Biochemist: The target is an OB-fold domain-containing protein from Mesorhizobium: MQWVECSGNGRIYSYSVTRRGDPYAIAFVTLDEGPKMMTNIVDCPVDKIAIDQQVSVVFRDLEGVPTPMFRPSAAL

The starting binder is an antibody Fv: VH: EVQLQQSGAELVRPGALVKLSCKASGFTSTNYRIHWVKQRPEQGLEWIGRIVMGSGNTIYDPKFQGKASITADTSSNTAYLQLSSLTSEDTAVYYCARGELFGLTTGMMYWGQGTSVTVSS VL: DIQMTQSPASLSVSVGETVTITCRASENIDFLRAWYQQKQGKSPQLLVYAADNLADGVPSRFSGSGSGTQYSLKINSLQSEDFGNYYCQHEGSSGIWTFGGGTKLEIK

This is the structural model for those sequences.
Amino acid sequence: MQWVECSGNGRIYSYSVTRRGDPYAIAFVTLDEGPKMMTNIVDCPVDKIAIDQQVSVVFRDLEGVPTPMFRPSAAL
Amino acid sequence: EVQLQQSGAELVRPGALVKLSCKASGFTSTNYRIHWVKQRPEQGLEWIGRIVMGSGNTIYDPKFQGKASITADTSSNTAYLQLSSLTSEDTAVYYCARGELFGLTTGMMYWGQGTSVTVSS
Amino acid sequence: DIQMTQSPASLSVSVGETVTITCRASENIDFLRAWYQQKQGKSPQLLVYAADNLADGVPSRFSGSGSGTQYSLKINSLQSEDFGNYYCQHEGSSGIWTFGGGTKLEIK
């Protein structure tokens, strides 16, 4: 999948939160274009993570490489 | 109980070198970054760079290339900031901050207490 | 690199007033990473992350907002403990941090 051709938007299909220490979330996101991808949910409190929540891609530094992750979309 | 403990104040001469430390304790996660931030007296915050603990991957603000060197000892959960060729412009408080690699809260929740470095002739 | 222009540089206000501090990015960003409070002689403390999420333990009189190039921190009904310095912070996709220049909030 090429990011140039994607909106970068989708909805949470499923997720799992690990709560030891600082929480993190792994999710499958269904992109608006149809494909599902496994990714991290970031930049939000745990209680904003829900099945079907609208999310948008954000690129985070991972070992010096911008890496796609997803966060809840801005309101409307 | 979680804590970033920084090394003590330094009084050093121009042209010298100083190495500051930041020890993480009480945390359960092993996937984190340590960021270093400079604050000159009565001035704002300046980011120096960060290290990914474990891999040792570093990035620096270009302004600090050649001035700062960030290293880590993963076995002791300690990051280091080395400052070389010190001048009066390096007189500042230096903070470390811990960022989780994949954490939900992407702002820096955890900061060390700061280390004062004074460069005097 | 992205520059963050924070305004005002200082404010002199009374307890009970409402204040707004702004940060402007030199180009569109995905969202402002954080707002920090720093009291005299202390380390910075996280107030808001990802533009509009309050950090744990932060009073609800604080709120963040914004998108694109314009971001704001609002403090309703200012309390005596709110005086100090405030900084916005962004992190680009390359991992480089940029702080705003800061806002000193002083008692009138």
């Amino acid at each position: 999948m090429q990011w140039v051709e994607c909106s970068g938007n989708g909805r949470i299909y499923s997720y799992s939160v690990t709560r030891r220490g600082d929480p993190y979330a792994i999710a499958f996101v269904t992109l608006d274009e149809g494909p599902k991808m496994m990714t991290n949910i970031v930049d939000c409190p745990v209680d904003k993570i829900a099945i079907d929540q609208q999310v948008s891609v954000v690129f985070r530094d991972l070992e010096g490489v911008p890496t796609p992750m997803f966060r809840p979309s801005a309101a409307l | 109980e979680v804590q970033l403990q920084q090394s003590g104040a330094e009084l050093v001469r121009p042209g010298a070198l100083v190495k500051l430390s930041c020890k993480a304790s009480g945390f359960t996660s092993t996937n984190y970054r340590i960021h270093w931030v400079k604050q000159r007296p009565e001035q704002g915050l300046e980011w120096i760079g960060r290290i990914v603990m474990g891999s040792g991957n570093t990035i620096y603000d270009p302004k600090f290339q050649g001035k700062a060197s960030i290293t880590a000892d993963t076995s002791s959960n300690t990051a280091y900031l080395q400052l070389s060729s010190l001048t009066s412009e390096d007189t500042a408080v230096y903070y470390c901050a811990r960022g989780e690699l994949f954490g939900l809260t992407t702002g820096m929740m955890y900061w060390g207490q700061g280390t004062s470095v004074t460069v005097s002739s | 690199d992205i520059q963050m222009t924070q305004s005002p540089a200082s404010l002199s206000v009374s307890v009970g007033e409402t204040v707004t501090i702004t940060c402007r990015a030199s180009e569109n960003i995905d969202f402002l990473r954080a707002w920090y409070q720093q009291k005299q002689g202390k380390s910075p403390q996280l107030l808001v992350y990802a533009a509009d999420n309050l950090a744990d333990g932060v009073p609800s009189r604080f709120s963040g907002s914004g998108s694109g190039t314009q971001y704001s921190l609002k403090i309703n009904s200012l309390q005596s403990e709110d005086f100090g310095n405030y900084y916005c912070q962004h992190e680009g996709s390359s991992g480089i941090w940029t702080f705003g220049g800061g806002t000193k909030l002083e008692i009138k």

How does it sit?

Structural biologist: Every structure and outcome here comes from computer prediction, with nothing measured in an assay. H: and L: mark the heavy and light chains, numbered sequentially; unprefixed residues are the target's. In CDR-H3, H:F102 lies against Y24, N40, L62 and M69, and H:L104 against P23, V46 and I49. H:R33 and H:R50 form salt bridges with D61, while H:S55 and H:N57 hydrogen-bond to E63. H:T106, L:F31, L:Y49 and L:A50 gather around D43.

Biochemist: If we introduce H:S55Y, L:R33L and L:Y49F, should the binder improve?

Structural biologist: No, expect a steep decline, with no reliable pose. The old residues supply a hydrogen bond to E63, a positive charge near R60, and packing on D43 and C44, respectively. Which replacement does the harm is unclear.

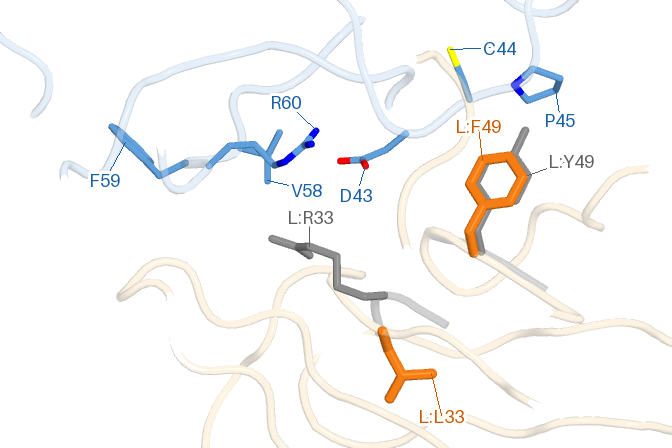
L:Y49F and L:R33L, overlaid on the earlier pose near D43, C44 and R60, with old side chains gray, new ones orange and target residues blue. Here and below, any dashes link polar atoms that lie close in one sampled model; the text goes by what most predictions agree on, which may be fewer bonds.

Biochemist: Would L:Y49D with L:A50P mature affinity?

Structural biologist: No, predicted affinity erodes badly, and the binder cannot be placed confidently. Both original residues rest on D43. Aspartate might repel it, and proline might distort CDR-L2.

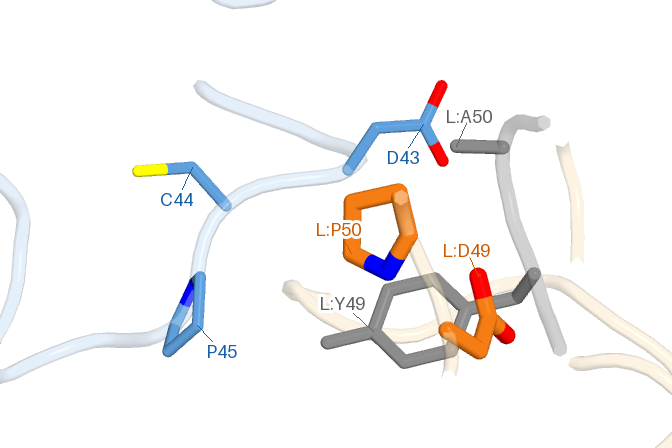
L:Y49D and L:A50P near D43, C44 and P45.

Biochemist: True or false: a mutant with H:G99T, H:T105N and L:F31Y binds about as well as the starting design?

Structural biologist: False; it is predicted to bind better and becomes the best design so far. In CDR-L1, L:Y31 keeps phenylalanine's packing on D43, V58 and R71 and adds a hydrogen bond to D43. H:T99 makes no steady contact, and H:N105 only grazes D43. Nearby, H:T106 gains hydrogen bonds to D43 and R60. The new hydroxyl plausibly helps, but the replacements are not separated.

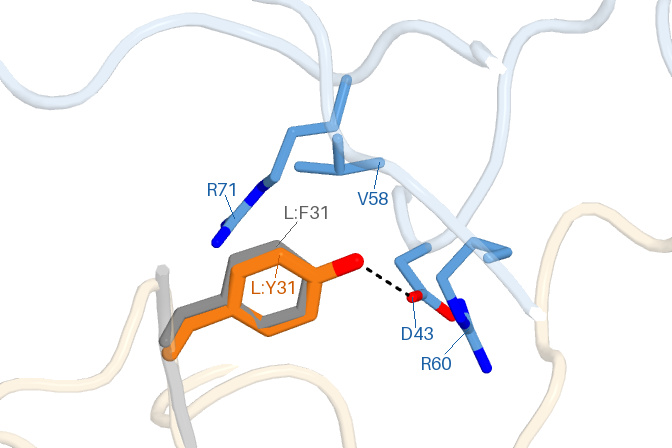
L:F31Y among D43, V58, R60 and R71.

Biochemist: Does L:Y49F alone retain less affinity than the best design so far?

Structural biologist: Yes, it is expected to retain less. This framework ring still touches D43 but shifts from C44 to P45. H:T106 loses its backbone hydrogen bond to D43, and L:N53 its bond to K48. The tyrosine hydroxyl shows no bond to the target, so its role may be indirect.

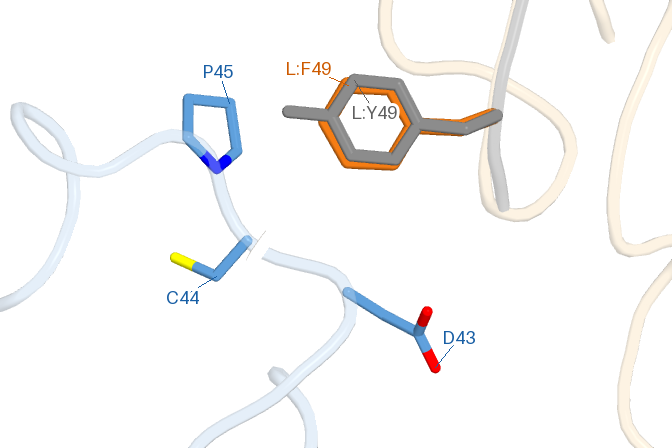
L:Y49F beside D43, C44 and P45.

Biochemist: What is the expected outcome of H:N57T, H:F102G and L:Y31F?

Structural biologist: Binding is likely much impaired, and no dependable pose emerges. H:N57 bonds to the backbone of E63 and G64, H:F102 covers N40, L62 and M69, and L:Y31 bonds to D43. Shortening the first, deleting the second's ring and removing the third's hydroxyl could each contribute.

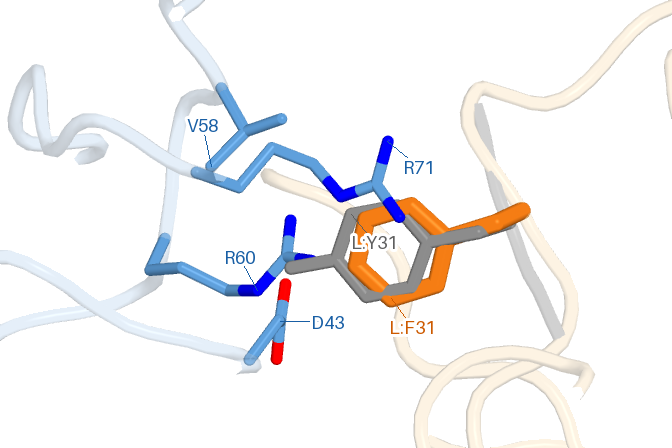
L:Y31F near D43, V58 and R71.

Biochemist: Should H:G54D with H:F102I improve the binder?

Structural biologist: Yes, improvement is expected, and both carry forward. Isoleucine covers N40, L62 and M69 as phenylalanine does, so this partly hydrophobic patch apparently needs no aromatic ring. Next door, H:G103 gains a backbone-to-backbone hydrogen bond with D43. Position H:54 has no steady contact before or after, though neither replacement can take sole credit.

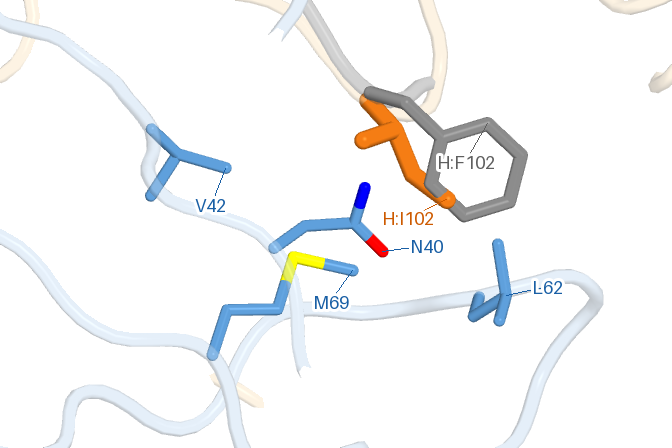
H:F102I beside N40, V42, L62 and M69.

Biochemist: On this new background, is L:Y49F affinity-maturing?

Structural biologist: No, modelled affinity erodes sharply. The ring keeps D43 and C44 and adds P45, yet H:N57 loses its bonds to the E63 and G64 backbone, and H:I102 leaves L62. Local packing does not explain the drop; the Fv may sit differently.

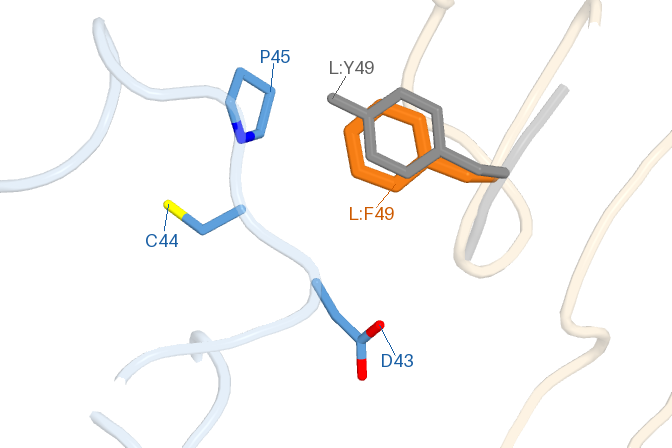
L:Y49F next to D43, C44 and P45.

Biochemist: Claim: H:G107A and the best design so far bind about equally. True?

Structural biologist: False; the mutant is predicted to bind better, so we keep it. Neither glycine nor alanine steadily touches the target, and the contacts offer no explanation. Alanine may stiffen CDR-H3 in a useful shape.

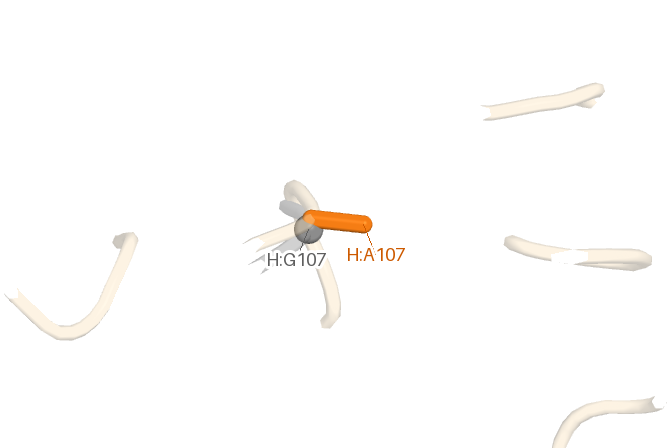
H:G107A, with no target residue close enough to draw.

Biochemist: Does L:Y31R retain less affinity?

Structural biologist: Yes, far less is predicted. Tyrosine here hydrogen-bonds to D43 and R60 and packs on D43, V58 and R71. Arginine keeps only the R71 contact, placing like charges together, and bonds to the backbone of P72. H:G103 and H:T106 also lose their backbone bonds to D43. A neutral, polar ring seems to suit this mixed-charge site better.

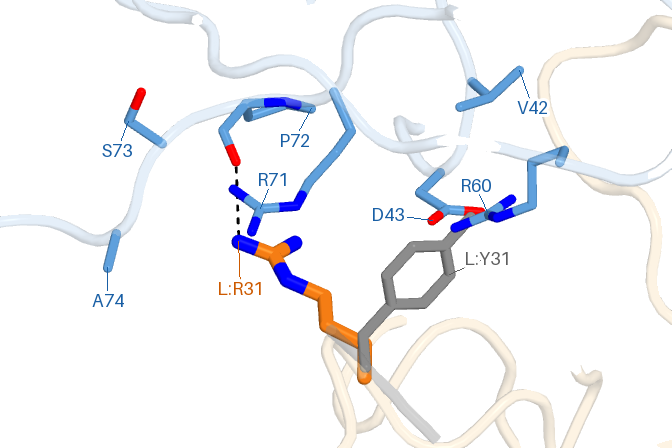
L:Y31R near D43, R60, R71 and P72.

Biochemist: What should we expect from H:I102V, L:E91K and L:S94D?

Structural biologist: Likely severely impaired binding, with the pose uncertain. Valine offers less bulk to N40, L62 and M69. Lysine reverses the charge that lets L:E91 pair with R60, and aspartate puts an acid where L:S94 brushes D61. Any of these could matter.

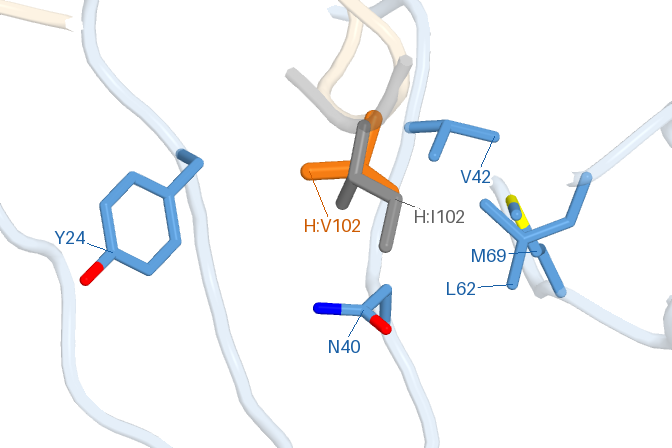
H:I102V, overlaid on the earlier pose near N40, L62 and M69.

Biochemist: If we introduce H:M109L, L:D30G and L:Y49D, should binding improve?

Structural biologist: No, expect a large decline. H:L109 gives up methionine's contact with D22, and L:G30 gives up aspartate's with V58. L:D49 trades packing on C44 for a negative charge near D43. New salt bridges, including L:R33 to D43, evidently do not compensate, and H:G103 and H:T106 lose their backbone bonds to D43.

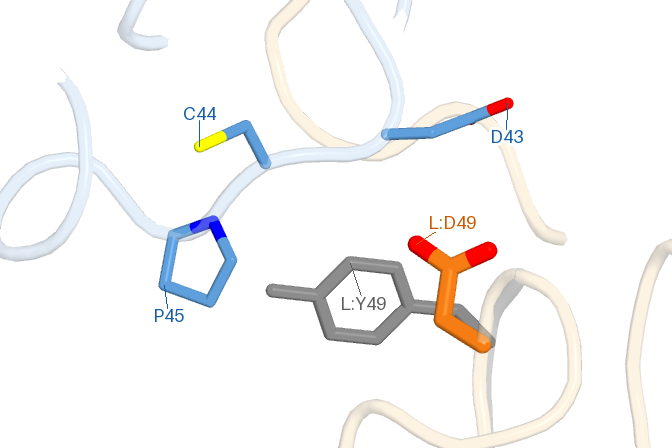
L:Y49D near D43, C44 and P45.

Biochemist: Would H:N57I, H:G103R and L:G95A together mature affinity?

Structural biologist: No, computed affinity falls greatly. H:I57 still touches E63, but its nonpolar side chain cannot hydrogen-bond, and H:S55 loses its bond there too. H:R103 reaches D22 and Y24 while forfeiting glycine's backbone bond to D43. L:A95 sits closer against D61. The lost hydrogen bonds may outweigh the added packing.

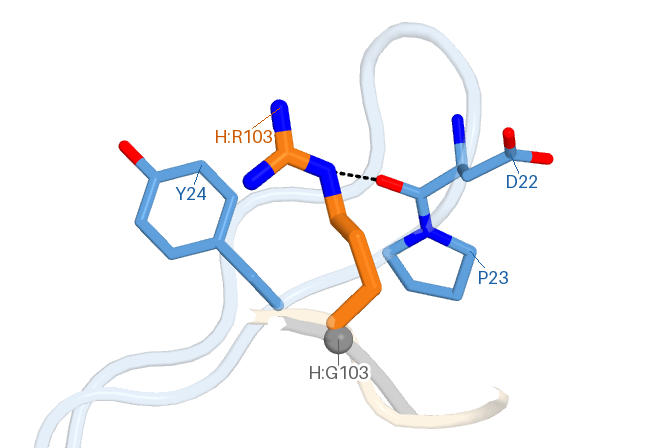
H:G103R beside D22, P23 and Y24.

Biochemist: True or false: H:L101W with H:M109Y leaves binding about equal?

Structural biologist: False; predicted binding is far worse. Tryptophan keeps leucine's contact with L62 and extends to E63, while H:Y109 loses D22. H:L104 lets go of P23, and the salt bridge from H:R33 to D61 disappears. The bulky rings may displace CDR-H3.

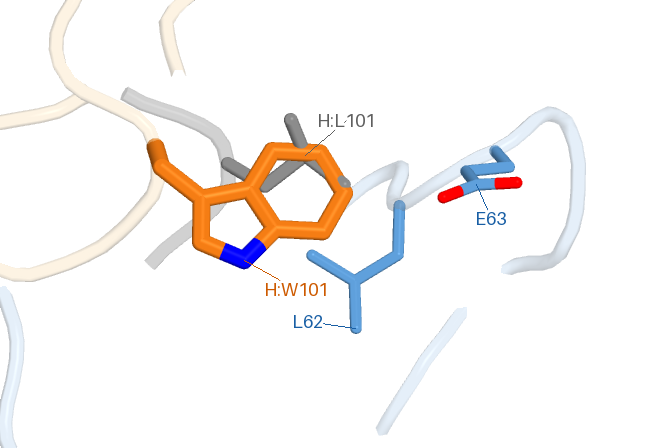
H:L101W beside L62 and E63.

Biochemist: Does a mutant with H:L104I and L:S93P retain less affinity?

Structural biologist: Yes, the prediction is that it retains less. Isoleucine preserves the backbone bonds to P23 and C44 and packing on P23 and V46, but misses Y24 and I49. Branching nearer the backbone may fit this hydrophobic pocket less well. L:P93 also loses serine's contact with F59 and only skims P66, so the cause is uncertain.

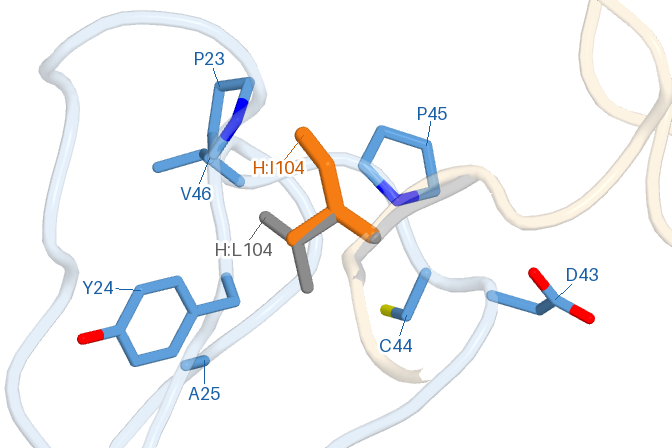
H:L104I near P23, Y24, C44 and V46.

Biochemist: And the expected outcome of H:I102G with H:T106S?

Structural biologist: Binding is likely greatly impaired. Glycine makes a backbone hydrogen bond to N40 but abandons the packing on N40, L62 and M69. Serine keeps threonine's bonds to D43, while losing the packing there and the bond to R60. Both shrink side chains, probably leaving the interface underfilled.

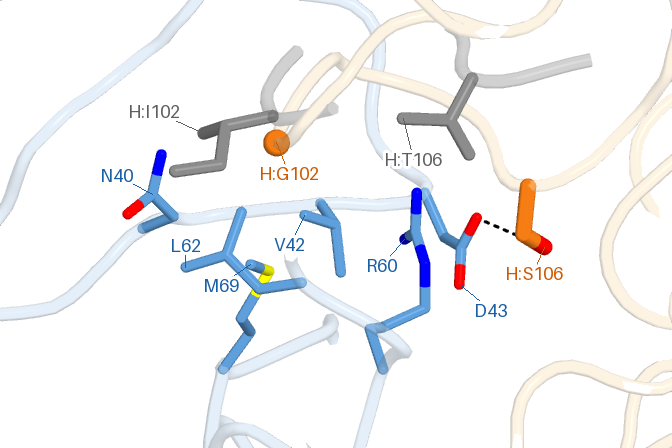
H:I102G and H:T106S near N40, D43, R60, L62 and M69.

Biochemist: Which design comes out best overall?

Structural biologist: The one carrying H:G54D, H:G99T, H:F102I, H:T105N, H:G107A and L:F31Y. It has a confidently modelled interface and is predicted to bind far better than the start: VH: EVQLQQSGAELVRPGALVKLSCKASGFTSTNYRIHWVKQRPEQGLEWIGRIVMDSGNTIYDPKFQGKASITADTSSNTAYLQLSSLTSEDTAVYYCARTELIGLNTAMMYWGQGTSVTVSS VL: DIQMTQSPASLSVSVGETVTITCRASENIDYLRAWYQQKQGKSPQLLVYAADNLADGVPSRFSGSGSGTQYSLKINSLQSEDFGNYYCQHEGSSGIWTFGGGTKLEIK

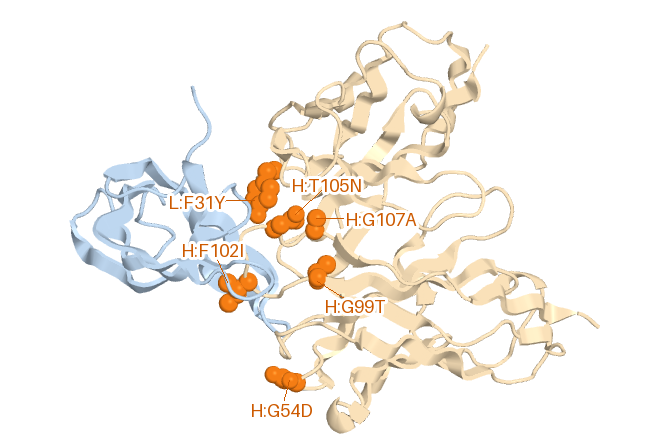
The final complex, with the target pale blue, the binder pale orange and the side chains changed from the start as orange spheres.

Biochemist: What does this target want from a binder?

Structural biologist: The predictions favor hydrophobic CDR-H3 side chains of the right shape: leucine at H:101 against L62, isoleucine at H:102 over N40, L62 and M69, and leucine at H:104 among P23, Y24, V46 and I49. Around D43 they favor hydrogen bonds, from the H:G103 backbone and from H:T106 and L:Y31, which also reach R60. Arginines at H:33 and H:50 pair with D61, L:E91 pairs with R60, and the small polar H:S55 and H:N57 hold E63.

Single replacements give the firmest guidance: prefer alanine to glycine at H:107, keep tyrosine rather than phenylalanine at L:49, and avoid arginine at L:31. Combined replacements argue more tentatively against shrinking H:102 below isoleucine, enlarging H:101 or H:103, and putting an acid at L:49 beside D43.